Designing a minibinder against ribosomal protein uL23

How do you cover a patch of oily side chains while also satisfying the charges and exposed backbone around it? That is the problem posed by our site on large ribosomal subunit protein uL23, from Caldanaerobacter subterraneus subsp. tengcongensis.

Here is the target: MEARDIIIRPVITEKSMNLMGDRKYTFIVDKRANKIEIKKAVEEIFGVKVEKVYTMNYKGKPKRMGKYEGRTESYKKAIVKLAPDSKGIEFFEGLQ

And here is our starting binder, 63 residues long: NELKKLIKELKQLLKKVDKKNLKYKFFEAFIEIFEYYVRRGGKNGRKMIRLARNAKRLAKRAQ

Backbone model:
């Protein structure tokens, strides 16, 4: 599975922005990706050094589909902590 | 609204970025996030403006 398929999009909230002070960046990632694959993907895409990866699995939210109930797609969230000697992720430059 | 202006400019810049670039989808993802904050009306913190200006800078370099 290629790096671009593993890292889907950033998560930008007050909480995720506060974590950046601790060198932690938050992404939505492919549900099938493990921590090792996520680390390698982030390092490849952004040219950074990853110290640790935390993952959380989320169930989709209920939604209406005509007269039947369904769910939004489930997703995996990853918090990626960069090594102390790593550069920051350039998309977030100016927030750190 | 400054964020609306930055989004429009970013979309124009992104037209010249190669879609095979590994970072292309992240430019698109940031645009969606910025558009969400515009729709929220007036809750565009200084941080969103900074992110949008930085995204424009990066998009120019990726052309």
């Amino acid at each position: 599975m290629e790096a671009r398929d593993i890292i889907i999009r950033p998560v930008i909230t007050e909480k995720s922005m506060n974590l950046m002070g601790d060198r932690k960046y938050t992404f939505i990632v492919d549900k099938r990706a493990n921590k090792i694959e996520i680390k390698k993907a982030v390092e490849e895409i952004f040219g950074v050094k990853v110290e640790k990866v935390y993952t959380m699995n989320y169930k989709g939210k209920p939604k209406r589909m005509g007269k039947y109930e369904g769910r939004t797609e489930s997703y995996k969230k990853a918090i990626v902590k960069l090594a102390p000697d790593s550069k920051g992720i350039e998309f977030f430059e100016g927030l750190q | 609204n400054e964020l609306k202006k930055l989004i429009k400019e970013l979309k124009q810049l992104l037209k010249k970025v190669d879609k095979k670039n590994l970072k292309y989808k992240f430019f698109e993802a940031f645009i969606e996030i910025f558009e969400y904050y515009v729709r929220r009306g007036g809750k565009n913190g200084r941080k969103m403006i900074r992110l949008a200006r930085n995204a424009k800078r990066l998009a120019k370099r990726a052309q």

The binder meets the site mainly through its second and third helices. Every structure and binding effect you will see is computed, not measured. Each mutant is made from the best design so far, the current lead, and compared with it. Edits always refer to the binder.

1. We begin with p.Ala29Leu in helix 2, where alanine just grazes target Arg9 and Pro10. In silico, affinity falls far below that of the starting design. No reliable pose emerges, so we can only infer that leucine needs more room than this spot offers.

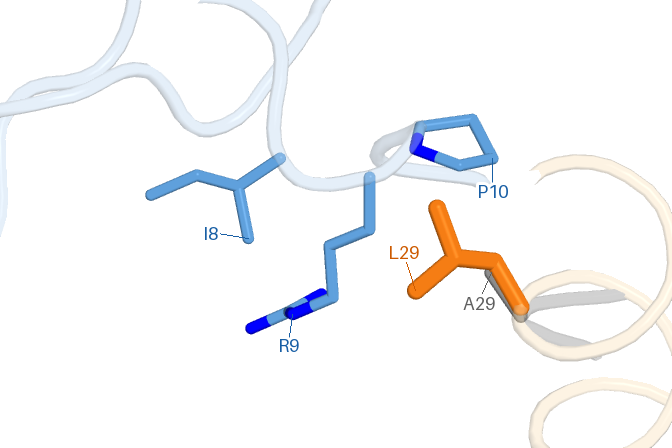
Here is p.Ala29Leu by target Ile8, Arg9 and Pro10, with the old side chain gray, the new one orange and the target blue. The close-ups each come from a single predicted structure, whose polar contacts are dashed; some don't hold up in repeat predictions, and the text doesn't count them.

2. Next comes p.Leu51Met in helix 3, where leucine rests against target Ile12, Phe92 and Leu95. If tested, this mutant should come out ahead, and it becomes the current lead. Methionine keeps those partners, while binder Asn44 reaches target Met17 and binder Ala55 reaches target Phe91. Perhaps the flexible, unbranched chain lets the helix settle more comfortably.

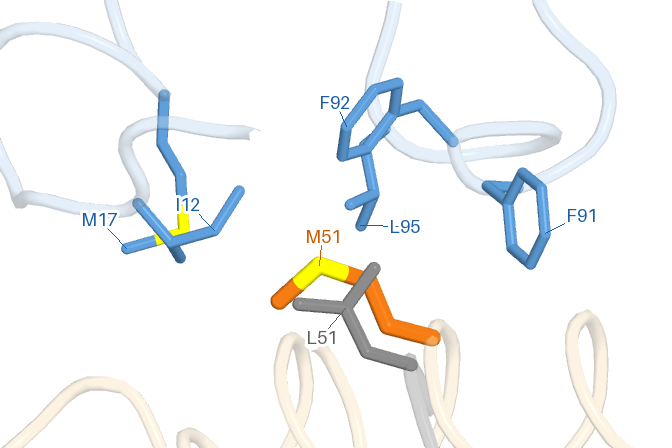
We see p.Leu51Met among target Ile12, Phe92 and Leu95.

3. With p.Leu22Lys, we change a loop residue touching target Arg4 and Ile45. In simulations, the mutant binds about as favorably as the current lead, which stays. Lysine forms a salt bridge with target Glu44, possibly just repaying the packing that leucine supplied.

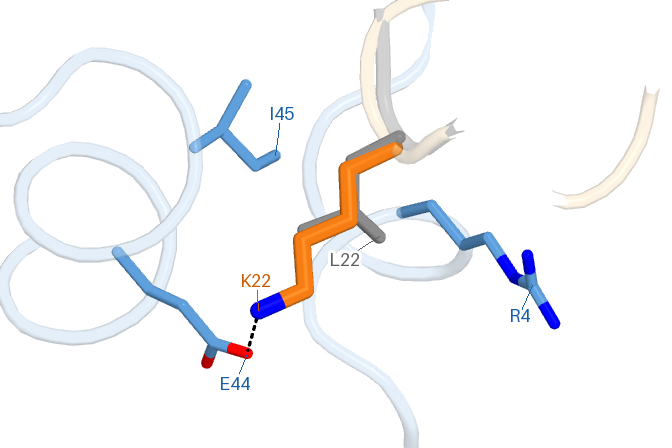
This is p.Leu22Lys near target Arg4, Glu44 and Ile45.

4. Now take p.Ala55Thr, at a helix 3 alanine lying against target Phe91. This mutant is predicted to bind far worse. Threonine finds no lasting contact, binder Asn54 stops packing against target Phe91, and binder Met51 loses target Phe92. A branched, polar group seems to disturb a close fit.

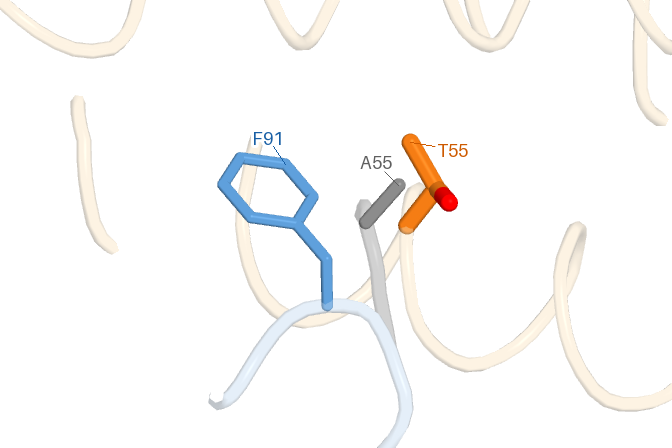
Target Phe91 appears beside p.Ala55Thr.

5. Consider p.Phe30Met + p.Asn54Arg. In helix 2, Phe30 touches target Pro10, Ile12, Phe91 and Phe92; in helix 3, Asn54 hydrogen-bonds to the target backbone at Phe91 and Glu93. When both edits enter the current lead, predicted binding declines sharply. There is no dependable pose. Arginine may be unable to reproduce asparagine's short-range bonds, but neither edit is isolated.

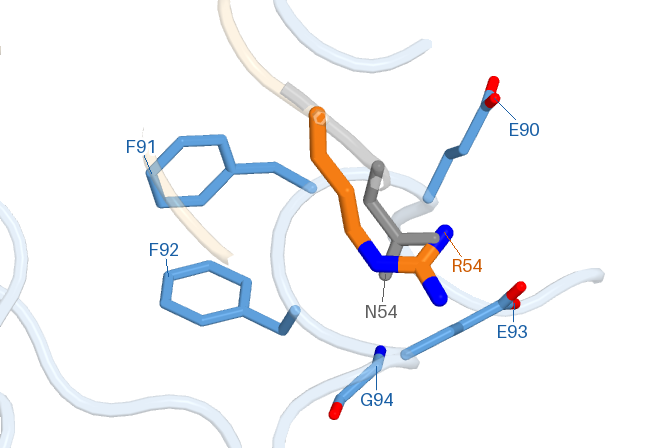
Here p.Asn54Arg is drawn with target Glu90 through Gly94.

6. In p.Met51Phe + p.Ala55Glu, we replace the methionine against target Ile12, Phe92 and Leu95, and the alanine against target Phe91. Modelled binding is greatly diminished. Both new residues keep those partners, yet binder Asn44 and Lys47 lose target Met17, and binder Arg50 loses target Leu95. A rigid ring may shift the helix, or glutamate may pay for shedding water beside an aromatic face.

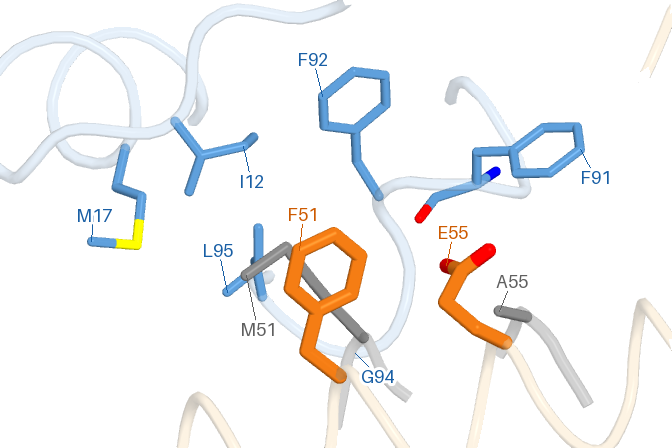
We see p.Met51Phe + p.Ala55Glu with target Ile12, Phe91, Phe92 and Leu95.

7. The pair p.Met51Leu + p.Arg57Tyr changes that same methionine and a helix 3 arginine salt-bridged to target Glu93. In silico, affinity declines relative to the current lead. Leucine retains methionine's partners, while tyrosine makes no stable contact. Mutant 2 already favors methionine over leucine, and the missing salt bridge may add to the cost.

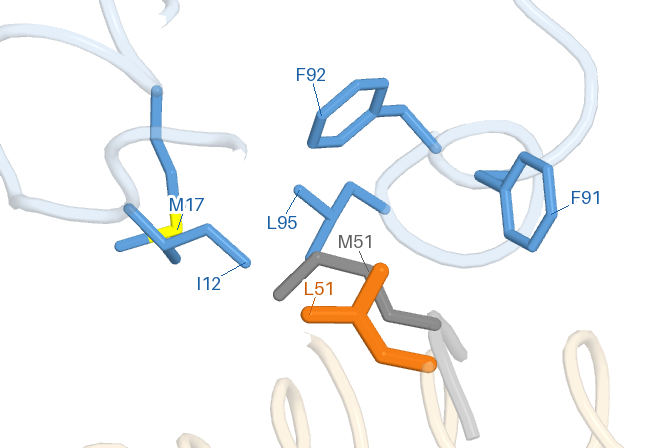
This is p.Met51Leu among target Ile12, Phe92 and Leu95.

8. Along helix 2, p.Phe27Leu + p.Ile33Met alters residues touching target Phe91 and Ile12, respectively. If tested, the mutant should come out far behind the current lead. It has no trustworthy pose, so contacts cannot tell us whether the lost ring or the lost branched chain matters more.

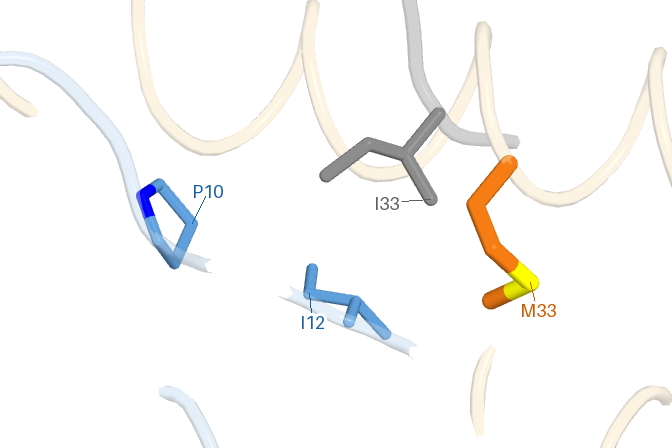
Target Pro10 and Ile12 accompany p.Ile33Met.

9. With p.Lys23Trp + p.Met48Trp, we replace a helix 2 lysine against target Ile45 and Phe91, and a helix 3 methionine against target Met17. In simulations, this mutant binds much less favorably. Trp23 now meets target Phe46 and Phe91, Trp48 meets target Ile12, and binder Ala55 loses target Phe91. The added bulk may push the helices out of position.

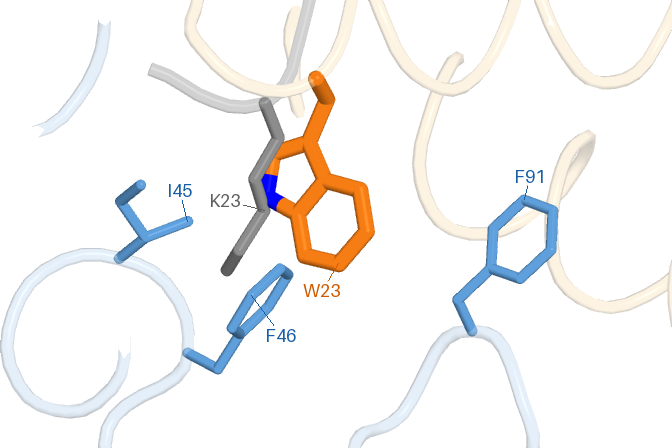
Here is p.Lys23Trp with target Ile45, Phe46 and Phe91.

10. Next is p.Phe26Trp + p.Arg50Gly. In helix 2, Phe26 nestles among target Ile7, Pro10, Ile45, Phe46 and Phe91; in helix 3, Arg50 bonds to the target's Glu93 backbone and touches its Leu95. This mutant is expected to bind worse. Tryptophan gains target Arg9 and Phe27 but loses Ile45, and glycine hardly reaches the target. Crowding by the larger ring, arginine's lost contacts or glycine's tendency to loosen helices could each contribute.

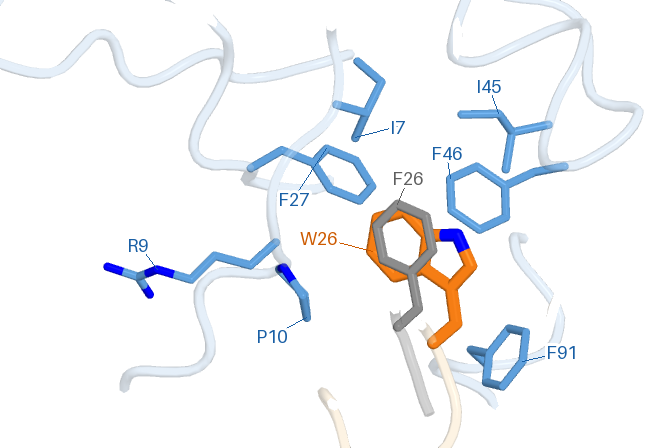
We see p.Phe26Trp amid target Ile7, Pro10, Phe46 and Phe91.

11. In p.Phe30Met + p.Asn44Asp, we revisit the ring against target Pro10, Ile12, Phe91 and Phe92, and change a loop asparagine touching target Met17. When these edits are introduced, predicted binding improves, and both carry forward. Met30 keeps target Pro10 and Phe91, Asp44 has no persistent partner, and binder Phe26 gains target Phe27 and Phe92. Methionine may give that neighboring ring room, though we cannot divide the credit. Suspicion for mutant 5 now leans toward Arg54.

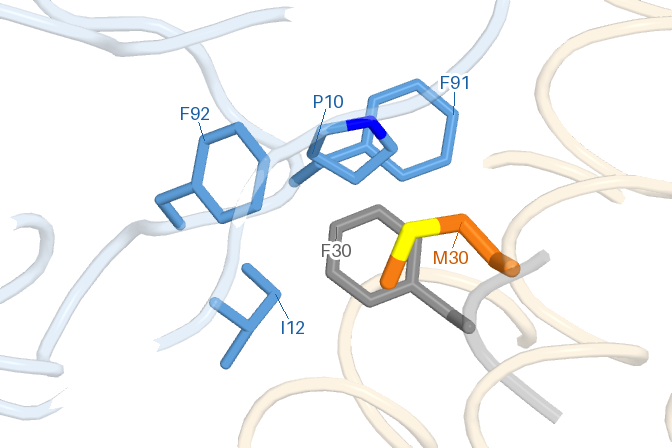
This is p.Phe30Met near target Pro10, Ile12, Phe91 and Phe92.

12. Now comes p.Leu22Phe, at the loop leucine, which in the current lead leans on target Glu44. Computed binding is severely diminished. No convincing pose remains to inspect; the rigid ring may fit poorly where leucine and flexible lysine are both accommodated.

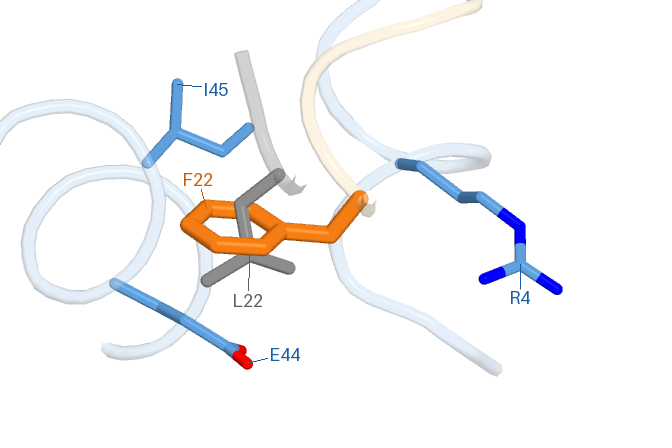
Target Arg4, Glu44 and Ile45 appear with p.Leu22Phe.

13. Take p.Lys20Tyr + p.Leu58Ile. The loop lysine bonds through its backbone to target Arg4, and the helix 3 leucine touches target Glu90 and Phe91. In silico, affinity improves, making this the current lead. Both contact patterns persist, binder Lys19 adds a backbone bond to target Arg4, and binder Met30 reaches target Phe92, although binder Lys25 now sits near the like-charged Arg4. Removing a positive charge or reshaping the packing could explain the gain.

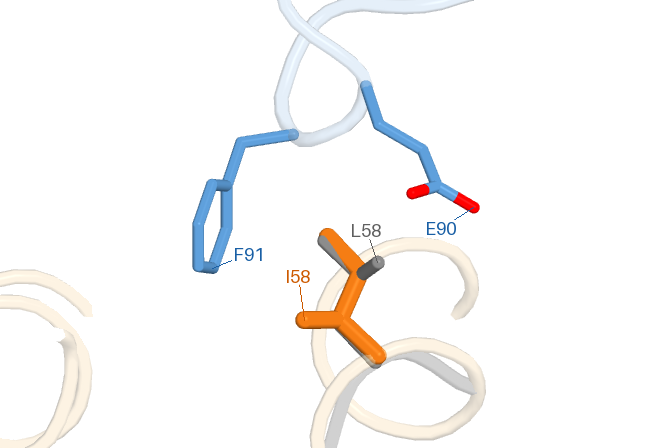
Here is p.Leu58Ile beside target Glu90 and Phe91.

14. With p.Met51Gln + p.Arg57Lys, we change the methionine against target Ile12, Phe92 and Leu95, and the arginine now bridging target Glu90 and Glu93. If tested, this mutant should trail the current lead by a wide margin. Its placement is uncertain. Glutamine's amide plausibly suits the oily patch poorly, and lysine may span two carboxylates less well than arginine.

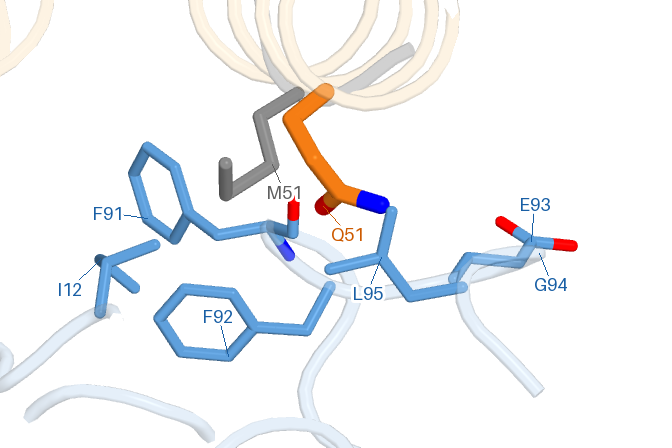
We see p.Met51Gln with target Ile12, Phe92 and Leu95.

15. The edit p.Tyr20Ser returns to the loop residue whose backbone bonds to target Arg4. In simulations, the mutant binds about as favorably as the current lead, which keeps tyrosine. Serine makes the same bond, although binder Lys19 loses its own, suggesting that the ring contributes little.

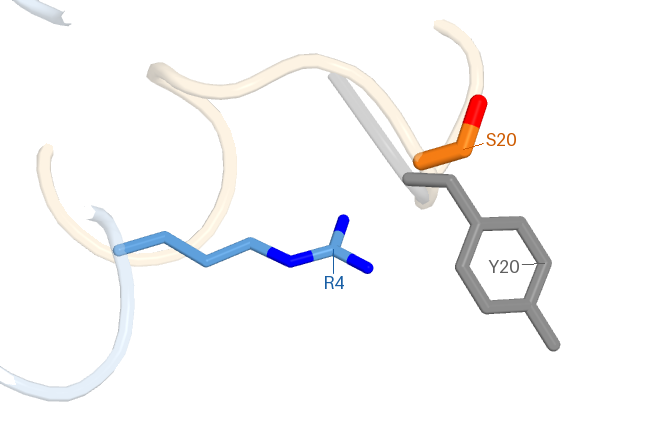
This is p.Tyr20Ser beside target Arg4.

16. In p.Asn21Asp + p.Phe27Met, the old loop asparagine skims target Arg4 and the helix 2 ring touches target Phe91. This mutant is predicted to bind about equally well, and neither edit is kept. Aspartate still only brushes Arg4, while methionine maintains the Phe91 contact, so that contact apparently need not be aromatic.

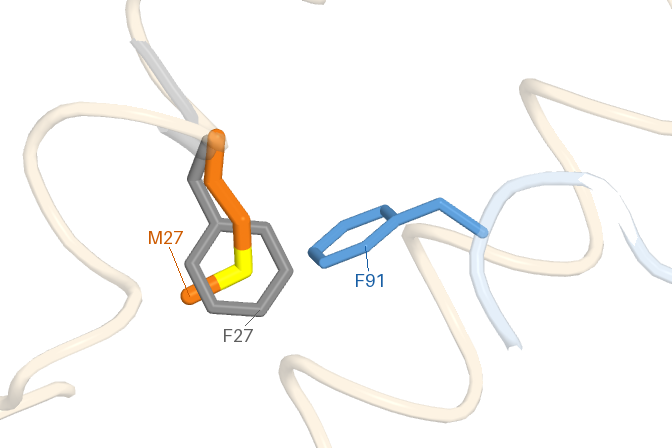
Target Phe91 is drawn with p.Phe27Met.

17. Consider p.Lys19Ile + p.Leu22Phe, at loop residues that respectively offer a backbone bond to target Arg4 and rest on target Glu44. When both enter the current lead, predicted binding drops steeply, with no credible pose. Phe22 alone does similar damage in mutant 12, so it may suffice here; isoleucine's effect remains unknown.

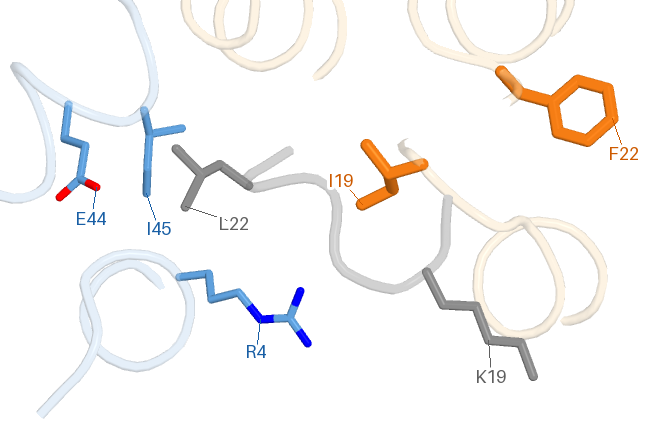
Here is p.Lys19Ile + p.Leu22Phe near target Arg4, Glu44 and Ile45.

Our best design is therefore mutant 13, carrying p.Lys20Tyr + p.Phe30Met + p.Asn44Asp + p.Leu51Met + p.Leu58Ile. It is predicted to bind far better than the start, with a confidently modelled interface.

Its sequence is: NELKKLIKELKQLLKKVDKYNLKYKFFEAMIEIFEYYVRRGGKDGRKMIRMARNAKRIAKRAQ

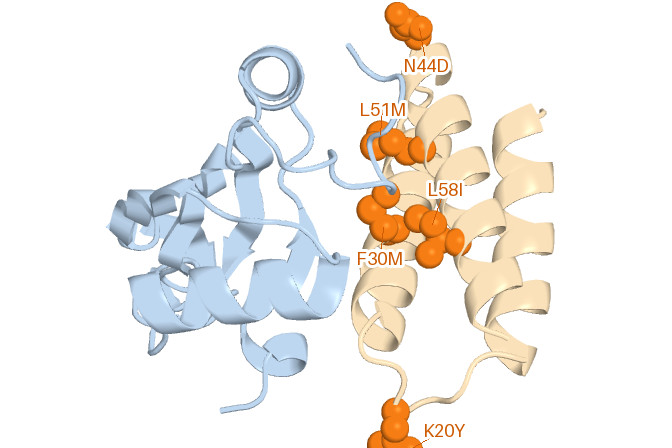
The whole complex shows the target in pale blue and the binder in pale orange, with side chains changed from the start as orange spheres.

So what does this target want? The predictions favor a nonpolar center with some give: binder Phe26 among the target's aromatic rings, Met30 against target Pro10, Phe91 and Phe92, and Met51 against target Ile12, Phe92 and Leu95. Around target Phe91, they favor a small alanine at binder position 55, phenylalanine or methionine at 27, and an aliphatic chain at 58. At the rim, they favor keeping binder Asn54 for backbone hydrogen bonds and Arg57 for target Glu90 and Glu93, while a neutral tyrosine or serine at 20 offers its backbone to target Arg4.

The predictions argue directly against leucine at binder position 29, threonine at 55 and phenylalanine at 22. More tentatively, because these edits come in pairs, they discourage aromatic or polar residues at 51, added charge at 54 or 55, and tryptophans crowded into the interface.